# Substitutions in an antibody Fv against a LuxR-related regulator

Target, a LuxR C-terminal-related transcriptional regulator from Tritonibacter mobilis, possibly a single domain of it: MGLSDMNLQVLRLKAQGLRMKEILYEIKRDNPKTVDNHMQRIRKALGTRNDMETIQRAAKLGLLQEDSLHAHQIGPQLYDALRLR

Starting Fv: VH: DVQLQESGPSLVKPSQTLSLTCSVTGDSITSDDWSWIRKFPGNRLEYMGYVDYDGYTYYNPSLKSRISITRDTSKNQYYLDLNSVTTEDTATYYCANGQLQYWGQGTLVTVSA VL: DIVLTQSPATLSVTPGNSVSLSCRASQSVDTYLHWYQQKSHESPRLLIKADNRRASGIPSRFSGSGSGTDFTLSINSVETEDFGMYFCQQANDDLVTFGGGTKLEIK

A model of the two together, with the target as the first chain:
Amino acid sequence: MGLSDMNLQVLRLKAQGLRMKEILYEIKRDNPKTVDNHMQRIRKALGTRNDMETIQRAAKLGLLQEDSLHAHQIGPQLYDALRLR
Amino acid sequence: DVQLQESGPSLVKPSQTLSLTCSVTGDSITSDDWSWIRKFPGNRLEYMGYVDYDGYTYYNPSLKSRISITRDTSKNQYYLDLNSVTTEDTATYYCANGQLQYWGQGTLVTVSA
Amino acid sequence: DIVLTQSPATLSVTPGNSVSLSCRASQSVDTYLHWYQQKSHESPRLLIKADNRRASGIPSRFSGSGSGTDFTLSINSVETEDFGMYFCQQANDDLVTFGGGTKLEIK
């Protein structure tokens, strides 16, 4: 697969619906390009074209199954839709 | 406490490679991103580039054909190589973490024949 | 490149008075602007982080304001240890850039 721990952390935070400033706070960074660069690497690794497609493919590959993905952190309807597919 | 310390030559001849080491203590270099910055005479600061958490690098386009930033996680060090230097590369060189919160003391490198 | 223009280049102040330093960006950097102090023969010291957040250990007389292209560093009741250079730095791009600096000196 080729995804790093930081790739997965950024991806999971994106899937939780956190905004850029919240993601930066969680990964202890202060430049939004850091998040963009990690997402670009994930898109390349998964063969996807945008964040939503990337999150959907990651859900199907089981990459989003982590304790930090609680429903109160992302929109419940989106989280449930990704998990139930 | 995270501490950074630059080391390397203080005098380099034109056309040679400037090589500097940053030694990091108080944390593992695999837990952060790491940068090089230089300050020219006249107080102009220039960001040179970084090596990130995953070992990917970014280089200032003005330097990209001459610069290399690498790390050695076993020594907890990261490095700057700047090729083909001229007198215009005379500056104080700083290492710093990616957020530019922790800085080394700086080392003056003079490029002179 | 995102160009940061600091003004004034030099600011003379009597201790106890308050000052404001300006940083203007050539394009929006959102809230991703930082302020540093650098005294002679020292490394830069982070004062204000993105979104005008004071860094740990920085006295409350330092404050940042602004977003987008216009930013201000304010120092209320300047103390003798505050004299030195001040730089702004944007972190809205991989190519980090710095302002030219403002020298704060005793009047």

The site combines the target's K28–N31 loop and S4 with helical residues, including M6, K21, L24, P32, K33, N37 and R41. VH mainly engages target R29 and R41, while VL covers target K21, L24 and D30–K33; both reach target N37. Numbering runs sequentially along each chain.

All structures and binding changes here come from computation, with nothing measured at the bench. Each round is compared with the current lead, initially the starting Fv.

## Round 1: VL D94->Y

The VL D94->Y variant is predicted to be a much worse binder than the current lead. This CDR-L3 aspartate lies against target K33 and hydrogen-bonds to target N37. With tyrosine there is no reliable pose, perhaps because a bulky ring cannot fit that polar arrangement.

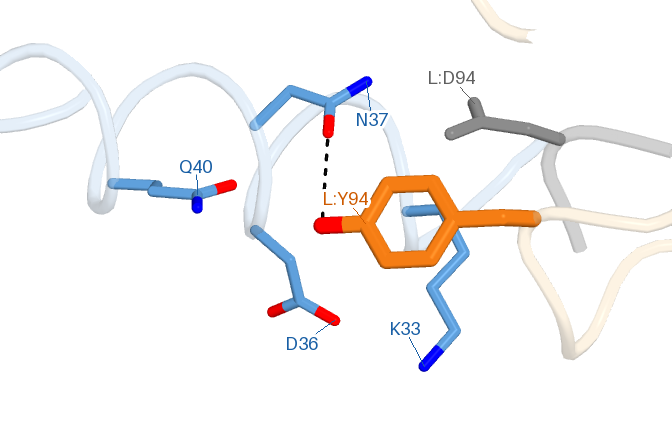
VL D94->Y near target K33 and N37, with the old side chain gray, the new one orange and target residues blue. Each close-up shows one of several predicted models, with close polar atoms joined by dashes; the text goes by what most predictions agree on, which may be fewer bonds.

## Round 2: VH Y56->T

VH Y56->T is computed to lower affinity sharply. The CDR-H2 tyrosine rests against target R41, and the threonine variant has no dependable placement. Threonine keeps a hydroxyl but probably lacks the reach and surface to cover an arginine.

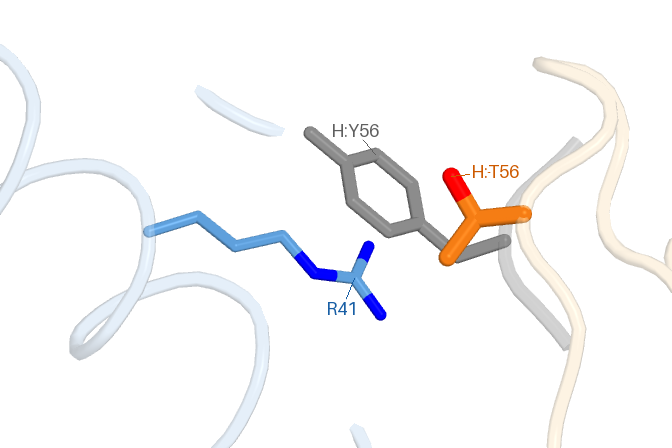
VH Y56->T laid onto the earlier design's pose, with target R41.

## Round 3: VL Y32->N

With VL Y32->N, the modelled interface binds far worse. In CDR-L1, the tyrosine covers target L24 and P32, a nonpolar patch that a small amide would cover poorly. That loss may be why no convincing complex emerges.

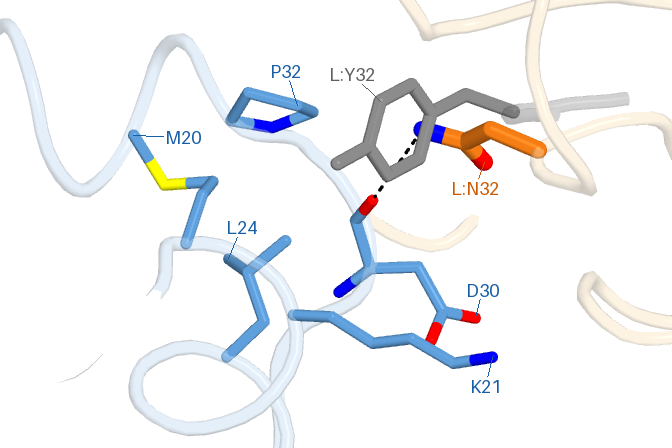
VL Y32->N beside target K21, L24 and P32.

## Round 4: VH D32->N

The predicted grip of the VH D32->N variant tightens, and it becomes the current lead. Aspartate and asparagine both only graze target R29 from CDR-H1, but VH D54 gains a hydrogen bond to target N7. The benefit may be indirect, through a small loop adjustment; the local contacts do not explain it.

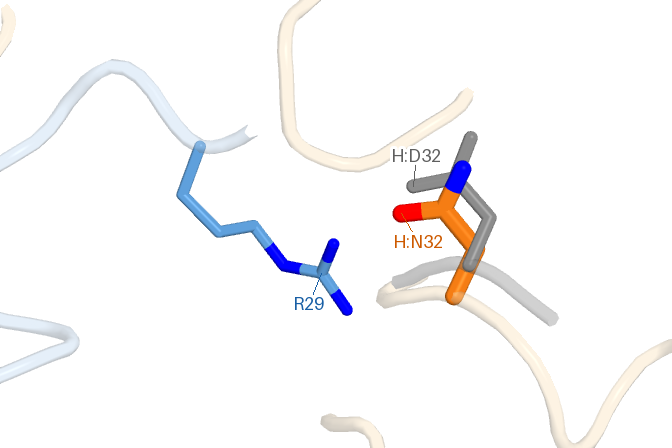
VH D32->N near target R29.

## Round 5: VH Y56->L

VH Y56->L appears highly detrimental to predicted binding. The tyrosine's contact with target R41 gives way to an uncertain pose. Leucine supplies nonpolar bulk, so I suspect the arginine needs a flat aromatic face.

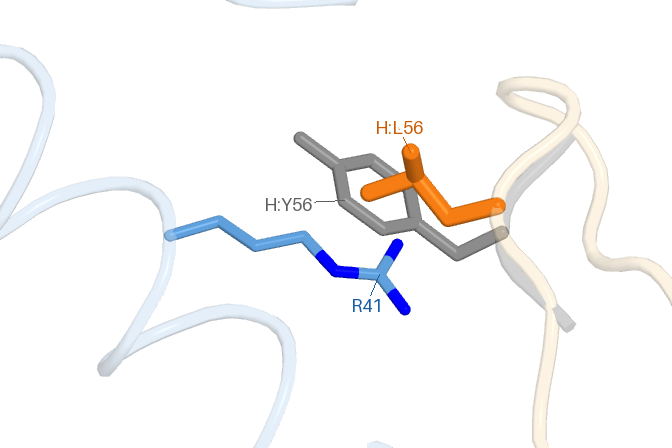
VH Y56->L beside target R41.

## Round 6: VH Y56->H

In silico, the affinity of the VH Y56->H variant falls well below the current lead's. Histidine offers target R41 a ring, yet the complex is poorly defined. Its smaller, more polar ring is probably a weak partner for the arginine's positive charge.

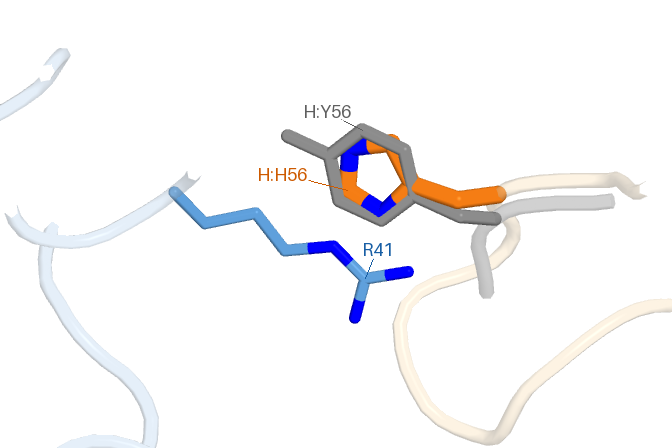
VH Y56->H beside target R41.

## Round 7: VL D93->E

The VL D93->E variant is expected to be a far poorer binder than the current lead. This CDR-L3 aspartate hydrogen-bonds to target N31 through its backbone, and glutamate leaves no trustworthy pose. Since the charge is unchanged, the short side chain may help shape the loop.

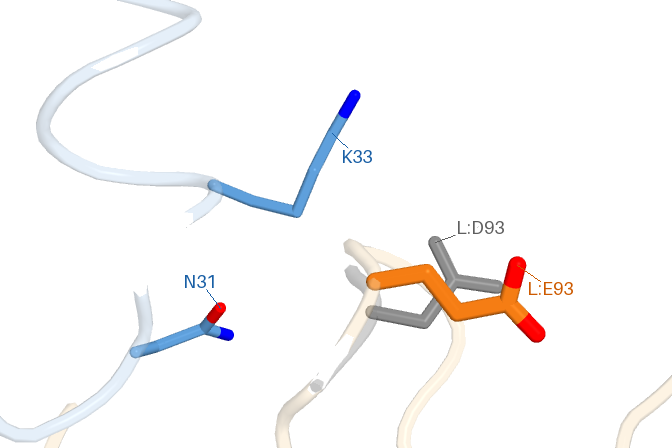
VL D93->E near target N31 and K33.

## Round 8: VH Y56->T

VH Y56->T, now on the VH N32 background, is classed as strongly affinity-lowering in the prediction. Again the ring against target R41 is removed and the pose is unresolved, so the CDR-H1 change does not compensate.

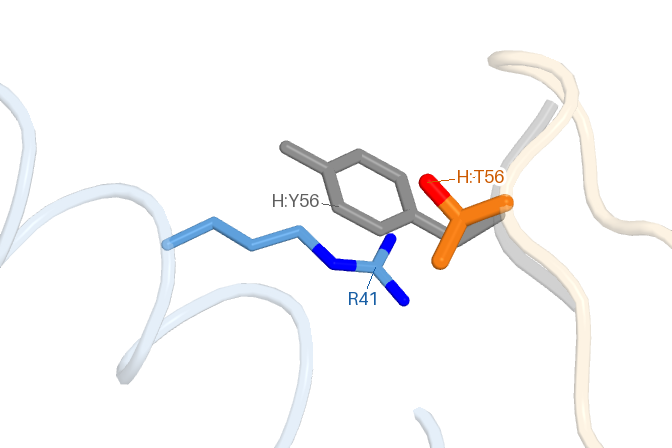
VH Y56->T overlaid on the earlier design's pose, with target R41.

## Round 9: VL D94->H

For the VL D94->H variant, computed binding at the interface is much worse. The aspartate's contacts with target K33 and N37 are replaced by no credible arrangement. Histidine can hydrogen-bond, so its failure alongside tyrosine suggests that rigid rings fit badly here.

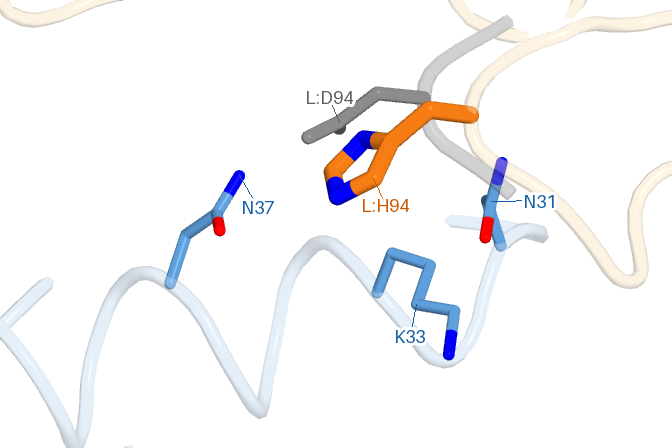
VL D94->H near target N31, K33 and N37.

## Round 10: VH N32->G

The modelled grip of the VH N32->G variant loosens greatly. Asparagine only brushes target R29, which hardly explains why glycine leaves the pose undetermined. Glycine may make CDR-H1 too flexible next to VH D33, the salt-bridge partner of target R29. Simply removing the original charge is evidently insufficient.

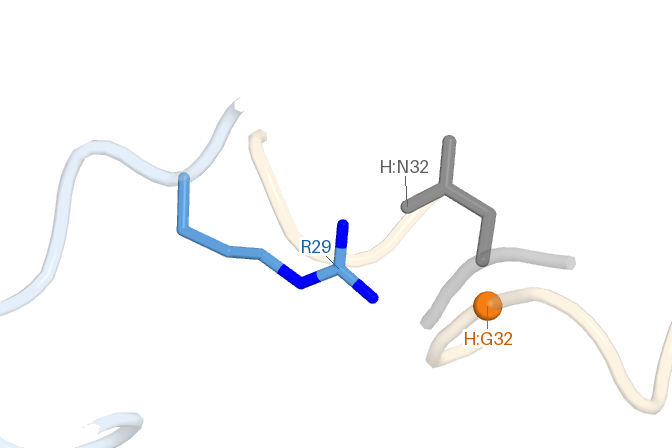
VH N32->G near target R29.

## Round 11: VH Y53->S

VH Y53->S appears beneficial to predicted binding, and the variant, which retains VH N32, becomes the current lead. The CDR-H2 tyrosine leans on target M6, whereas serine only skims target M6 and R29. VH D33 now packs against target R29 and VL T31 hydrogen-bonds to target K21, although VH D54 loses its bond to target N7. Removing the ring may let the whole Fv seat more favorably.

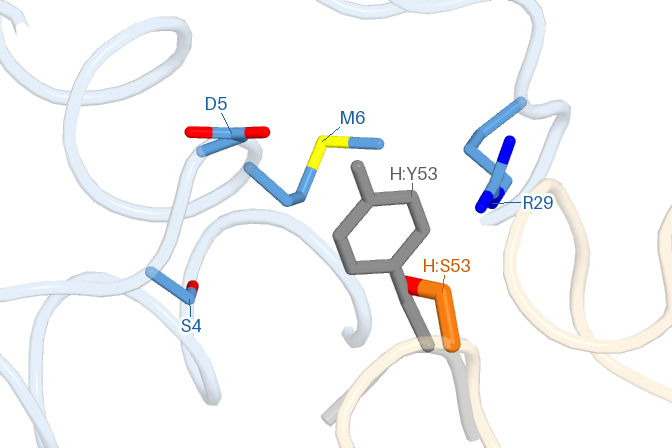
VH Y53->S near target M6 and R29.

## Round 12: VH D54->G

The computed affinity of the VH D54->G variant declines steeply relative to the current lead. This CDR-H2 aspartate hydrogen-bonds to target S4 and forms a salt bridge with target R41. Glycine has no side chain for either job, a likely reason the Fv finds no settled position.

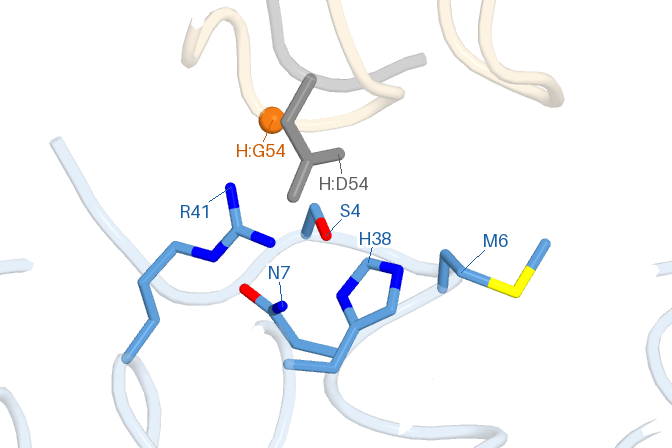
VH D54->G near target S4, N7 and R41.

## Round 13: VL D93->N

The VL D93->N variant is modelled as a much weaker binder than the current lead. The backbone hydrogen bond to target N31 gives way to glancing contacts with target N31, P32, K33 and D36. VL H34, A91 and D94 also lose their hydrogen bonds to target D30, N31 and N37, respectively.

VH Y58 gains contact with target N37, and VH Q99 bonds to the backbone of target K28, without making up the loss. Taken with glutamate, this suggests that VL position 93 needs both aspartate's charge and its length.

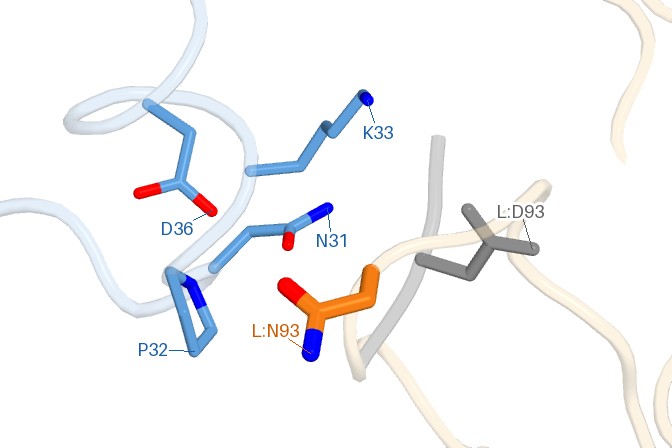
VL D93->N near target N31, P32, K33 and D36.

## Round 14: VL D94->Q

VL D94->Q is predicted to roughly preserve affinity, and the current lead keeps its aspartate. Glutamine makes the same contact with target K33 and hydrogen bond to target N37. The charge therefore seems dispensable, provided a polar side chain without a ring takes over.

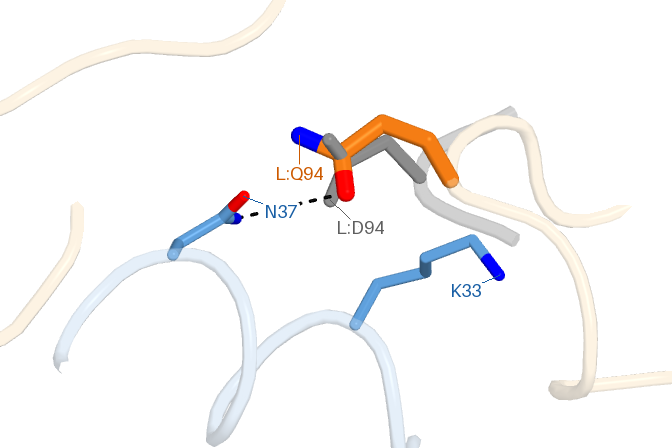
VL D94->Q beside target K33 and N37.

## Round 15: VL Y32->K

With VL Y32->K, the interface is expected to bind far worse. The ring covering target L24 and P32 is gone, and the placement is unreliable. Like asparagine, lysine lacks a broad nonpolar face, and its charge may be unwelcome near target K21.

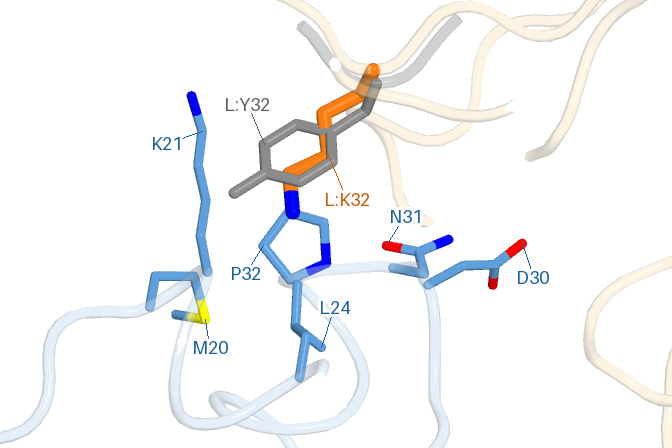
VL Y32->K laid onto the earlier design's pose, with target K21, L24 and P32.

## Round 16: VH D54->E

The computed grip of the VH D54->E variant loosens considerably. Glutamate keeps the hydrogen bond to target S4 and the salt bridge with target R41, adds a bond to target N7, and packs against target S4 and H38. Across the interface, however, VL T31 loses its hold on target K21, and VL H34 its hydrogen bond to target D30. The longer side chain may shift the Fv, gaining local contacts at VL's expense.

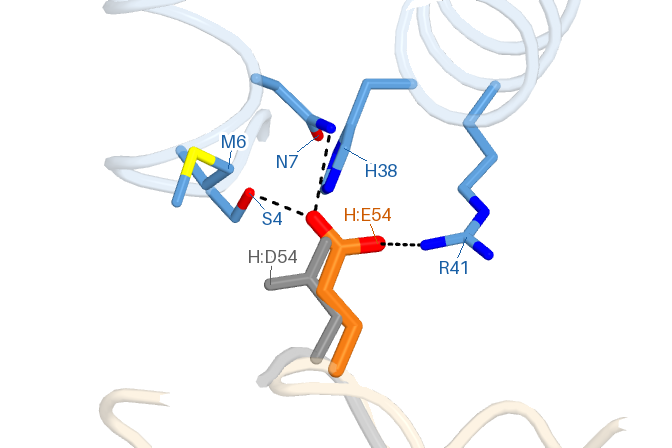
VH D54->E among target S4, N7, H38 and R41.

## Round 17: VL H34->D

VL H34->D appears very damaging to modelled binding. The CDR-L1 histidine sits against target D30 and hydrogen-bonds to it, while aspartate makes no lasting target contact, plausibly because like charges repel. VL D51 gains a salt bridge with target K21, but VL T31 no longer packs against that lysine.

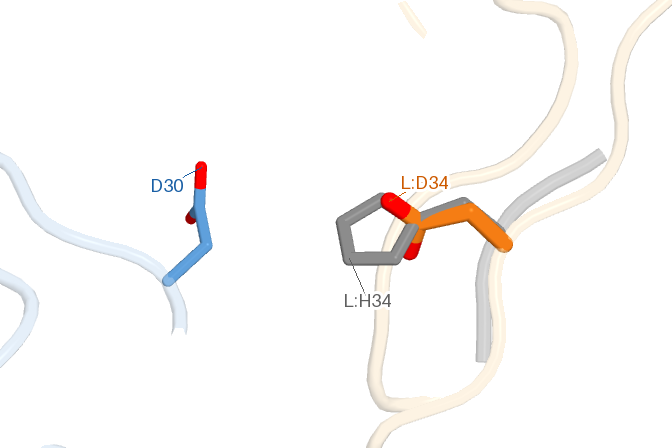
VL H34->D near target D30.

## Round 18: VH D54->N

In silico, affinity drops far below the current lead's with VH D54->N. Asparagine could in principle still hydrogen-bond to target S4, but it cannot form the salt bridge with target R41, and no clear pose results. With glycine and glutamate, this points to a need for a short, negatively charged side chain.

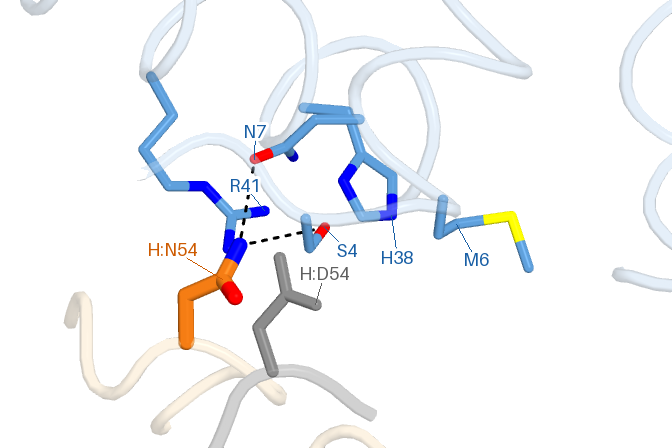
VH D54->N near target S4, N7 and R41.

## The final design

The best design carries VH D32->N and VH Y53->S: VH: DVQLQESGPSLVKPSQTLSLTCSVTGDSITSNDWSWIRKFPGNRLEYMGYVDSDGYTYYNPSLKSRISITRDTSKNQYYLDLNSVTTEDTATYYCANGQLQYWGQGTLVTVSA VL: DIVLTQSPATLSVTPGNSVSLSCRASQSVDTYLHWYQQKSHESPRLLIKADNRRASGIPSRFSGSGSGTDFTLSINSVETEDFGMYFCQQANDDLVTFGGGTKLEIK

It is predicted to bind far better than the starting Fv, with a confidently modelled interface. Neither substituted residue makes substantial target contact. Target K21 is more closely engaged than at the start, through the VL T31 hydrogen bond and a salt bridge from VL D30.

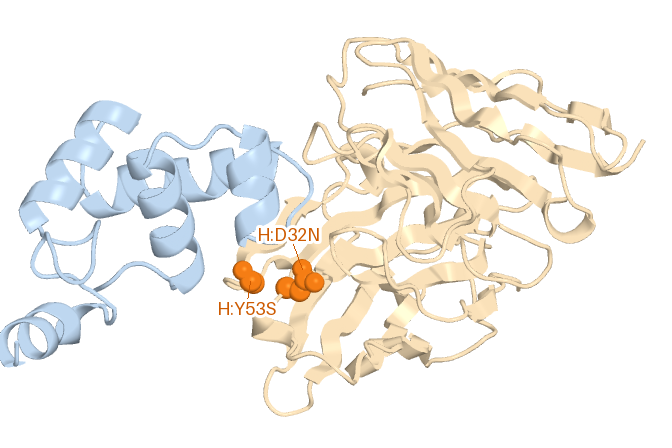
The final complex, with the target pale blue, the binder pale orange and side chains that differ from the start as orange spheres.

## What this target wants from a binder

Around target R41, the predictions favor aspartate at VH 54 and tyrosine at VH 56. On VL, they favor tyrosine at 32 over target L24 and P32, histidine at 34 against target D30, aspartate at 93 beside target N31, and aspartate or glutamine at 94 for target K33 and N37. At the margins, they prefer asparagine at VH 32 and the small serine at VH 53.

Other contacts persist but go untested, including the salt bridges from VH D33 and D52 to target R29 and R41, and the hydrogen bond from VH Y50 to target N37.

The predictions disfavor rings at VL 94, an acid facing target D30, glycine at VH 32, and replacing the tyrosines at VH 56 or VL 32. Even lengthening or neutralizing the aspartates at VH 54 and VL 93 is costly in the models, which favor keeping both chains seated over adding contacts at a single position.